# Side-chain edits in a minibinder against a DOT1 domain-containing protein

The target is a DOT1 domain-containing protein from Thermoproteota.

Target sequence: MPPYVPYVPSPYPVVREMLKLSNAGPDDVLYDLGCGDGRILITAVKEFNVKKAVGIEKDLERVKEASLKIKEANISDRAFIIHGDFFEVSIEEATIVTLFLLTSVNEALKPKFEKELRDGARIVSHEFRIPGWREERVVDVRDDNGLSHTIYLYVKGKHRF

Starting binder sequence: MSEEEREREIRRFKEYFREQYREFKEFDKPSGGSSEEFLNFMFKRAQEKFGISEEEAKRILLS

The two are predicted to dock like this:
């Protein structure tokens, strides 16, 4: 079984770089797997104008926090939270998937990505590779305290060697 | 990456770890199991980021 990933948020400079790297825009449906406080969803909608942003979160307290923030930001028509296990929730409509998970969890997600995502879907991972997949791009970004973070971009259909 | 750059990145990561751990504990988080999951996540990040063993990651972050 893949290990449980705790809530550790991506810093906002990293969030923005992930969205920029994935070329997020008004035709995109974004899924954030383990969305925490919802910051990627809110940023995607408000700053990148994505059509729809969906967060999947297992921890009820994080679900409540993210749902409240979405309501307060007046974007409930475009941002949604699913309380559930992202291994079991369909992501077939996604054009962008964002991740901040362990390498082992990314490995376990590979069959789901192969089965459910359409060619051309972008998968953007903070800090952790998807083992055996070919990165389209790898970039470093510094957070507000100067710490470097690595972001890996994959494109479904171009991800195999 | 130069040795000096590596040392600076390790120092920045230690500061980041301390700040994240403090925030994690500040909100009456669940049992020590949750703390163990947080620590393991950060140890694995350090291992991958710096190419070090789990023992060395623990030594660096818990010092």
């Amino acid at each position: 079984m893949p290990p449980y990933v705790p809530y550790v948020p991506s810093p906002y400079p990293v969030v923005r770089e992930m969205l920029k790297l994935s070329n997020a825009g008004p035709d995109d449906v974004l899924y954030d797997l383990g969305c925490g406080d919802g910051r990627i969803l809110i940023t995607a909608v408000k700053e990148f104008n994505v059509k729809k942003a969906v967060g999947i979160e297992k921890d009820l307290e994080r679900v409540k926090e993210a749902s409240l923030k979405i309501k307060e930001a007046n974007i409930s028509d475009r941002a949604f939270i699913i309380h559930g296990d992202f291994f079991e929730v369909s992501i077939e409509e996604a054009t962008i998937v964002t991740l901040f998970l362990l390498t082992s969890v990314n490995e376990a997600l590979k069959p789901k990505f192969e089965k459910e995502l359409r060619d051309g879907a972008r998968i953007v991972s903070h800090e952790f590779r998807i083992p055996g997949w070919r990165e389209e791009r790898v970039v470093d970004v510094r957070d507000d305290n100067g710490l470097s973070h690595t972001i890996y971009l994959y494109v479904k259909g171009k991800h195999r060697f | 990456m130069s040795e000096e750059e590596r040392e600076r990145e390790i120092r920045r990561f230690k500061e980041y770890f301390r700040e994240q751990y403090r925030e994690f504990k500040e909100f009456d988080k669940p049992s020590g199991g949750s703390s163990e999951e947080f620590l393991n996540f950060m140890f694995k990040r350090a291992q991958e980021k710096f190419g070090i063993s789990e023992e060395e990651a623990k030594r660096i972050l818990l010092s």

Every structure and binding outcome described here comes from computational prediction, not from measurement.

## 1. Y16->E and F41->Y

The first variant makes the binder edits Y16->E and F41->Y, and its predicted affinity is far lower than that of the starting design. Originally, Y16 rests against target L147, while F41 sits among target V5, P6, V8, F100, L102 and F128. The variant cannot be placed reliably on the target. Both edits bring polar groups to nonpolar surfaces, so either could be responsible. The starting design remains the current lead, on which variants are built until one improves on it.

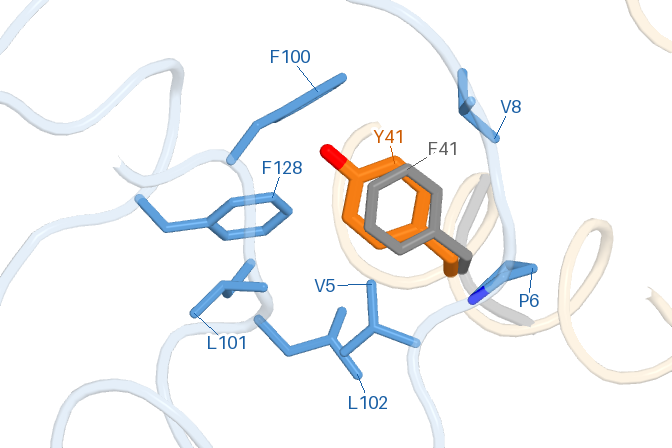
Binder edit F41->Y, overlaid on the earlier pose, with the old side chain in gray, the new one in orange and target residues including V8, F100, L102 and F128 in blue. Here and below, any dashes link polar atoms that lie close in one sampled model; a bond that most other predictions lack is treated as absent in the text.

## 2. E19->R

Predicted affinity rises with E19->R. The glutamate, in the binder's first helix, only grazes target N145, whereas the arginine lies against it. The longer side chain probably reaches this target loop more easily. This variant becomes the current lead.

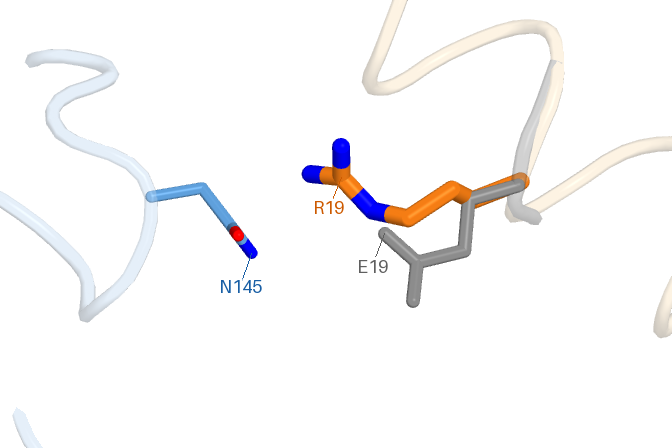
Binder edit E19->R beside target N145.

## 3. R19->I, E37->R and F38->V

Combining R19->I, E37->R and F38->V makes predicted affinity fall sharply. Binder positions 19 and 37 lose their respective contacts with target N145 and Y4, although the smaller V38 still meets target V8. Elsewhere, the salt bridge from binder D28 to target R62 disappears. New contacts, from binder F24 to target V8 and binder K49 to target E127, evidently do not compensate.

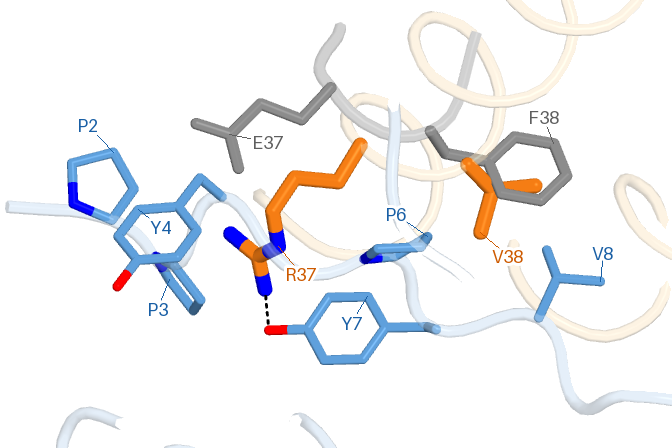
Binder edits E37->R and F38->V near target Y4, P6, Y7 and V8.

## 4. F41->M and K49->S

With F41->M and K49->S, predicted affinity is much lower. In the current lead, these second-helix residues do different jobs: F41 fills the nonpolar patch around target F100, and K49 hydrogen-bonds to the backbone of target S148. No dependable binding arrangement emerges for the variant. Methionine lacks the flat ring and serine lacks lysine's reach, but their effects cannot be separated.

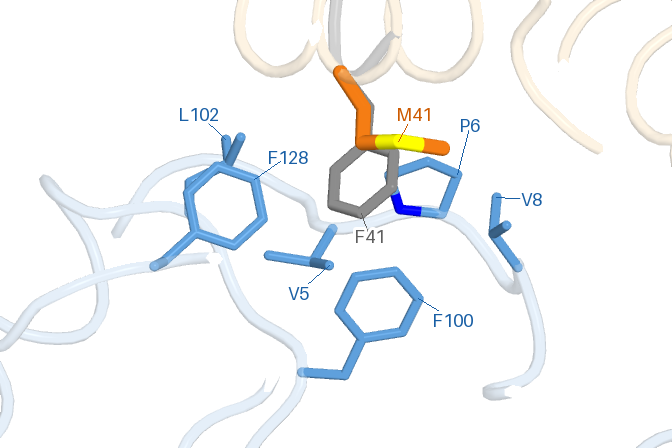
Binder edit F41->M, superposed on the earlier pose, among target P6, V8, F100, L102 and F128.

## 5. R12->Y

The single edit R12->Y causes a large fall in predicted affinity. Binder R12 lies along target G146 and L147, close to the like charge of target R142. Removing that charge might seem helpful, yet the tyrosine variant has no well-defined placement. A flexible arginine may fit this surface in a way that a rigid ring cannot.

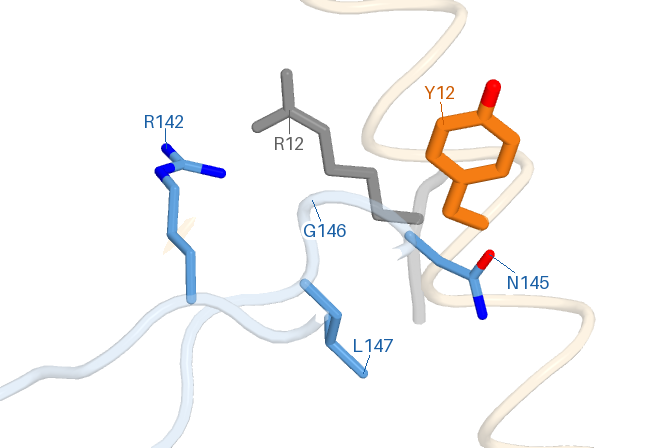
Binder edit R12->Y with target R142, N145, G146 and L147.

## 6. F13->M and F38->H

Predicted affinity is far lower for the pair F13->M and F38->H. In the current lead, F13 touches target L147 and F38 touches target V8; where the variant would sit is uncertain. Phenylalanine plausibly suits these aliphatic partners better than flexible methionine or polar histidine, though one edit alone might explain the loss.

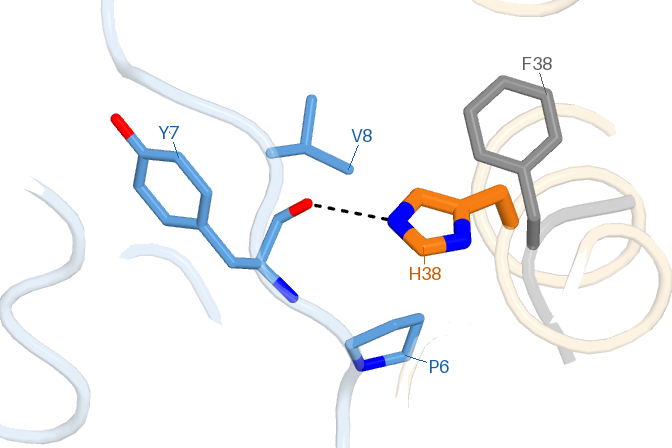
Binder edit F38->H beside target P6, Y7 and V8.

## 7. E37->D, F41->A and R45->K

This variant carries E37->D, F41->A and R45->K, and predicted affinity falls steeply. Before editing, binder E37 meets target Y4, and F41 occupies the nonpolar patch. Binder R45 lies against target F100 and F128, with a salt bridge to E127 and a hydrogen bond to H149. The new complex is too uncertain to interpret. Removing the F41 ring would be expected to leave a cavity, but all three side chains are shortened together.

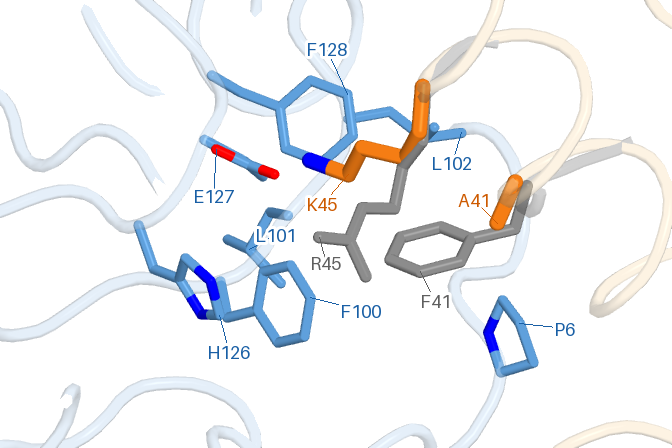
Binder edits R45->K and F41->A, overlaid on the earlier pose, near target F100, L102, E127 and F128.

## 8. E9->A, E37->N and E48->L

Together, E9->A, E37->N and E48->L give a much lower predicted affinity. Binder E9 ordinarily forms a salt bridge with target R142 and a hydrogen bond to the backbone of S148. Binder E37 contacts target Y4, while binder E48 touches target F128 and hydrogen-bonds to T103. Alanine and leucine side chains cannot make those polar links, which may be why the variant finds no convincing position.

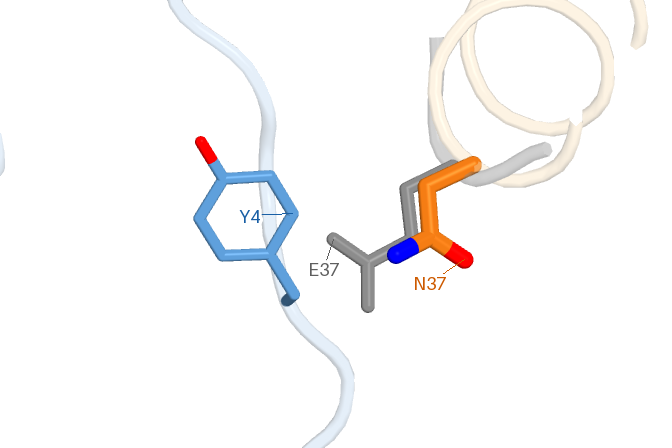
Binder edit E37->N next to target Y4, with the variant superposed on the earlier pose.

## 9. R19->H and E48->Q

A large fall in predicted affinity follows R19->H and E48->Q. Histidine does not maintain the arginine's contact with target N145. The binder adopts a different pose, in which position 48 leaves target T103 and F128 and only brushes L147 and S148. The rearrangement cannot be assigned to either edit alone.

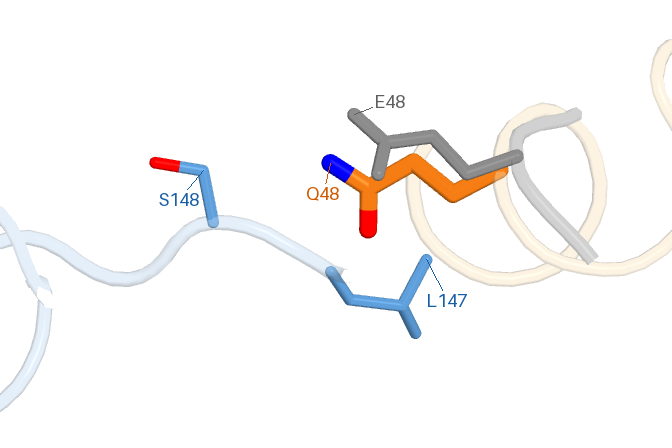
Binder edit E48->Q near target L147 and S148, with the earlier binder overlaid on the variant's pose.

## 10. Q20->E and R45->Q

With Q20->E and R45->Q, predicted affinity rises sharply. Binder position 20 touches target V8 before and after. Binder Q45 keeps the arginine's contacts with target F100, E127 and F128, but a hydrogen bond replaces the salt bridge to E127, and the bond to H149 is lost. Binder R12 gains a hydrogen bond to the backbone of target G146, while binder E48 loses its bond to target T103.

Compact, neutral glutamine may fit this partly aromatic site more comfortably, although the contacts do not clearly explain so large a gain. Both edits pass into the current lead.

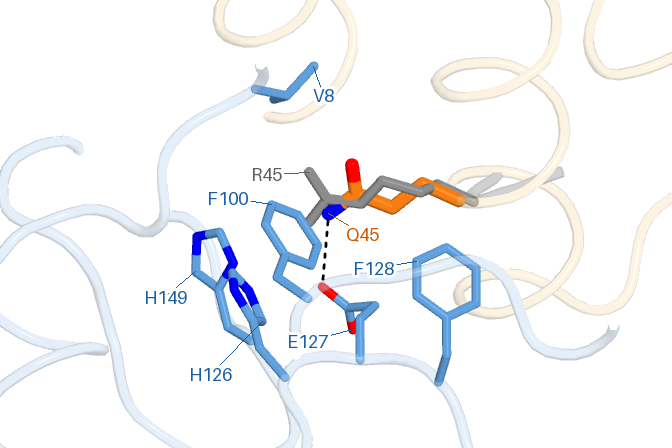
Binder edit R45->Q among target F100, E127, F128 and H149.

## 11. E37->W, K44->Y and E48->D

Predicted affinity falls far below the current lead's with E37->W, K44->Y and E48->D. The original residues line the binder's second helix and meet target Y4, L102 and F128, respectively. No trustworthy pose is obtained afterwards. The two added rings may crowd the interface, or the aspartate may be too short.

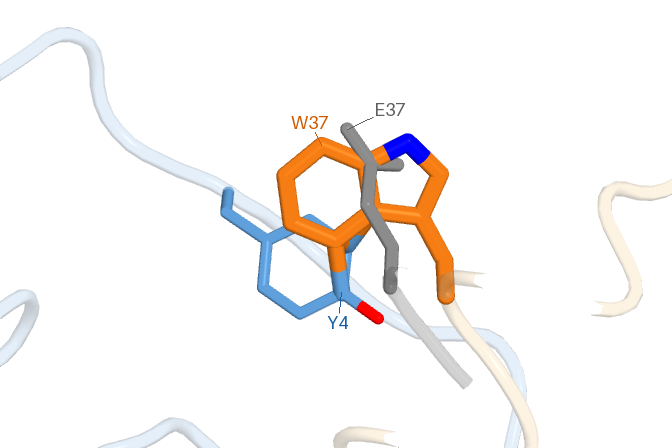
Binder edit E37->W beside target Y4.

## 12. Y16->F, E37->N and F38->A

The variant with Y16->F, E37->N and F38->A has a much lower predicted affinity. In the current lead, these positions contact target L147, Y4 and V8, respectively, but the variant's placement is unresolved. Losing the F38 ring is the largest chemical change, although the Y16 hydroxyl or the E37 charge could also matter.

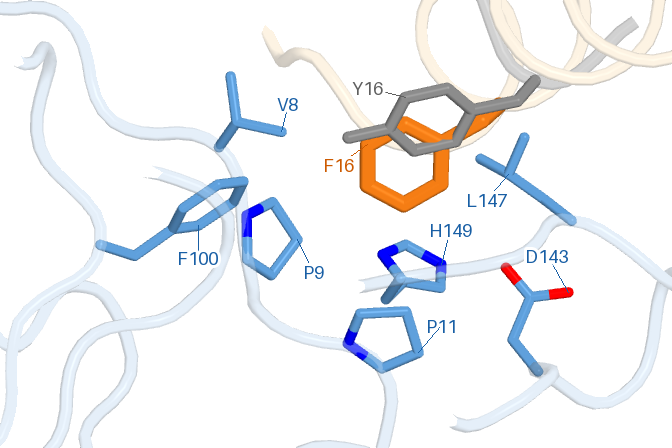
Binder edit Y16->F with target residues including V8, P9, L147 and H149.

## 13. R19->W

On its own, R19->W lowers predicted affinity. Arginine rests against target N145, whereas tryptophan makes no lasting contact with the target. Size alone therefore seems insufficient here, and a long, flexible side chain with a polar tip probably suits the asparagine better.

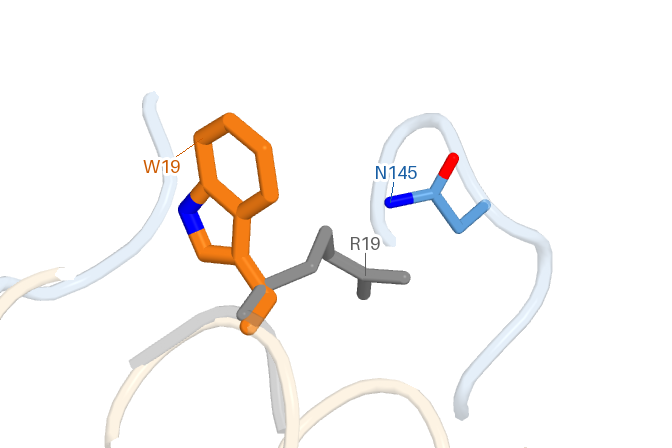
Binder edit R19->W near target N145.

## 14. E20->Q and K58->R

Predicted affinity is essentially unchanged by E20->Q and K58->R, and the current lead is kept. The restored Q20 still touches target V8, and position 58, in the binder's third helix, has no persistent target contact with either side chain. The hydrogen bond from binder R12 to target G146 disappears at little apparent cost. Since E20 seems dispensable, R45->Q is the likelier source of the gain in variant 10.

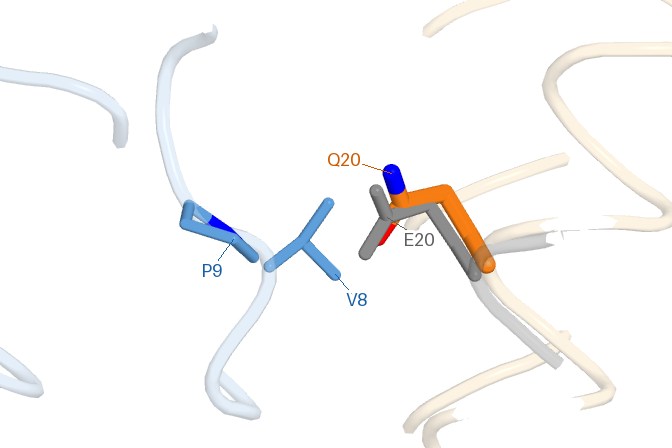
Binder edit E20->Q beside target V8 and P9.

## 15. K49->L

After K49->L, predicted affinity is far lower. The lysine lies against target L147 and hydrogen-bonds to the backbone of S148. Leucine cannot form that bond, and it meets target Y7 and L147 in a different binding pose. This suggests that the lysine's amino group helps set the binder's orientation.

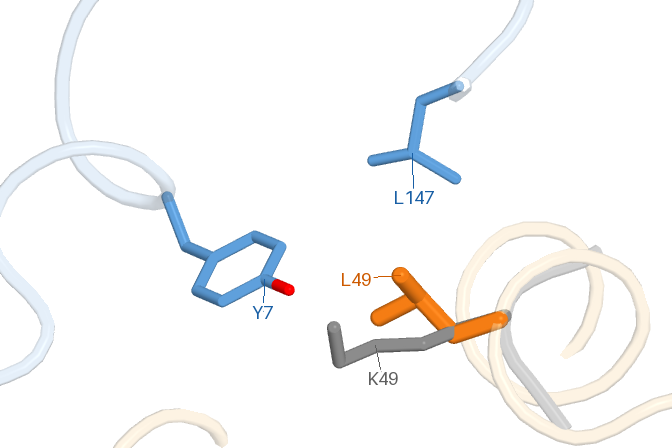
Binder edit K49->L with target Y7 and L147, the earlier binder being superposed on the variant's pose.

## 16. I10->M and K29->E

The edits I10->M and K29->E leave predicted affinity about the same. Neither position 10, in the binder's first helix, nor position 29, in the following loop, engages the target consistently before or after. That probably explains why even a charge reversal is tolerated. Neither edit is carried forward.

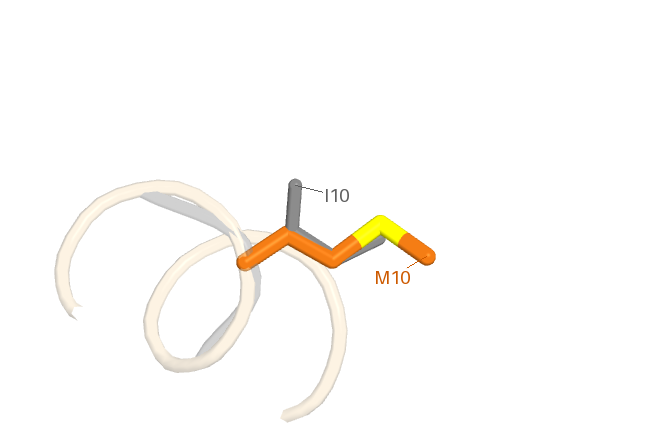
Binder edit I10->M, with no target residue near enough to be drawn.

## 17. D28->S, E37->N and Q45->Y

Predicted affinity falls greatly with D28->S, E37->N and Q45->Y. Serine gives up the salt bridge to target R62, and position 37 trades its contact with target Y4 for a glancing one with P6. Binder Y45 keeps the glutamine's partners and adds a hydrogen bond to target H149, but the pose shifts and binder R19 leaves target N145. An added bond at one site need not improve the interface as a whole.

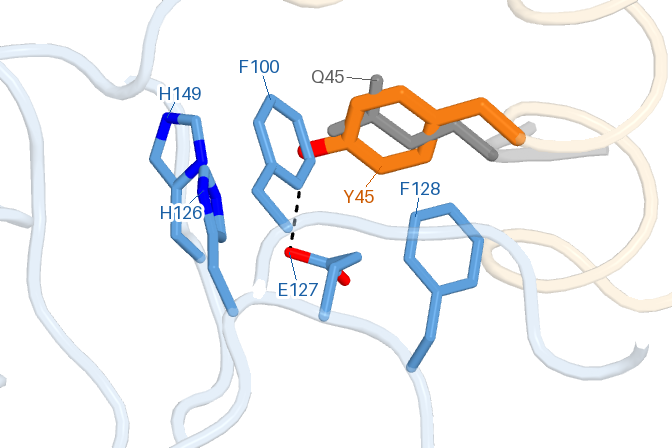
Binder edit Q45->Y among target F100, H126, E127, F128 and H149.

## 18. E20->Q, D28->H and K58->R

For E20->Q, D28->H and K58->R together, predicted affinity is higher. Binder D28, at the end of the first helix, pairs with target R62 but also lies near the like charge of target D59. Histidine hydrogen-bonds to R62 and rests against both it and target Y7, plausibly improving packing while easing repulsion. Binder Q20 still meets target V8, and R58 has no regular target partner. Binder R19 gains a hydrogen bond to target N145, as binder R12 loses its bond to target G146.

Because the other two edits are neutral in variant 14, the gain points to D28->H. All three enter the current lead.

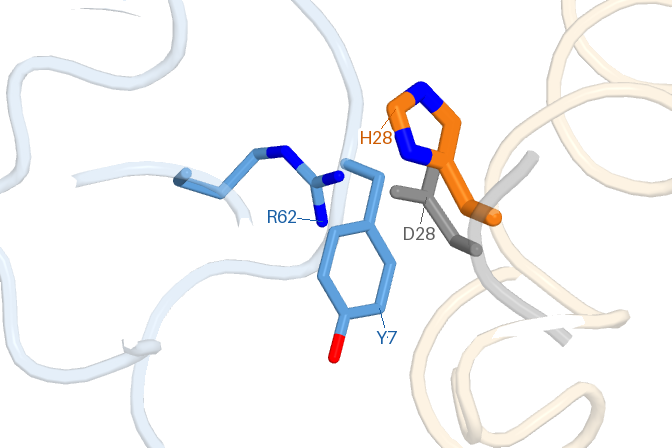
Binder edit D28->H beside target Y7 and R62.

## 19. E48->D

Shortening a side chain through E48->D gives a lower predicted affinity. In the current lead, E48 touches target F128 and forms a salt bridge with R129. Aspartate keeps the F128 contact but loses the bridge, presumably for lack of reach. Binder E37 gains contacts with target Y4 and P6, while binder F24 parts from target Y7. The edit is not retained.

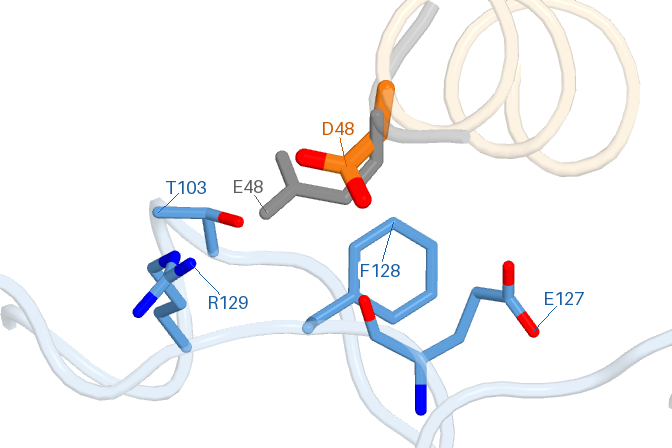
Binder edit E48->D with target T103, E127, F128 and R129.

## What the predictions favor

Variant 18 is the best design overall, with a confidently modelled interface and a far higher predicted affinity than the starting design. Its net edits are E19->R, D28->H, R45->Q and K58->R.

Final binder sequence: MSEEEREREIRRFKEYFRRQYREFKEFHKPSGGSSEEFLNFMFKQAQEKFGISEEEARRILLS

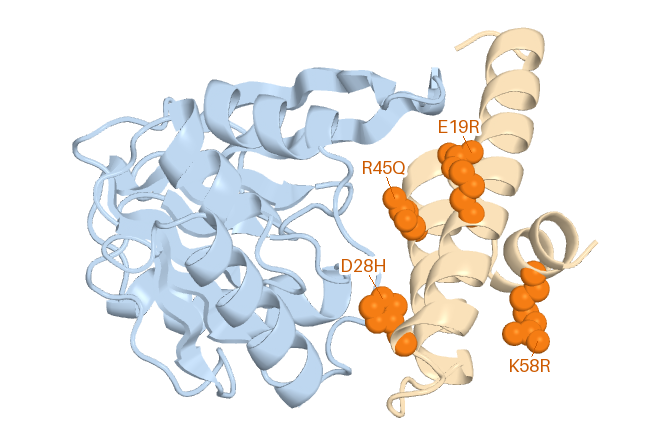
The final complex, with the target in pale blue, the binder in pale orange and side chains that differ from the start as orange spheres.

The predictions favor an aromatic core on the binder. F41 covers the patch formed by target P6, V8, F100, L102 and F128, binder F38 meets target V8, and binder F13 and Y16 meet target L147. Every variant altering these rings has a much lower predicted affinity, although none is changed in isolation.

Around this core, the predictions favor polar side chains of suitable length. Binder R19 reaches target N145, binder H28 fits against target Y7 and R62, and binder Q45 offers a neutral hydrogen-bonding partner to target E127. Binder E48 spans the gap to target R129, while binder R12 and K49 engage the target strand from G146 to S148. Binder E9 also pairs with target R142, though its separate contribution is untested.

The changes to avoid, on these predictions, are tyrosine at binder position 12, tryptophan at 19, aspartate at 48 and leucine at 49, and probably any shrinking of the core rings or increase in their polarity. Binder positions 10, 20, 29 and 58 appear to tolerate the substitutions examined.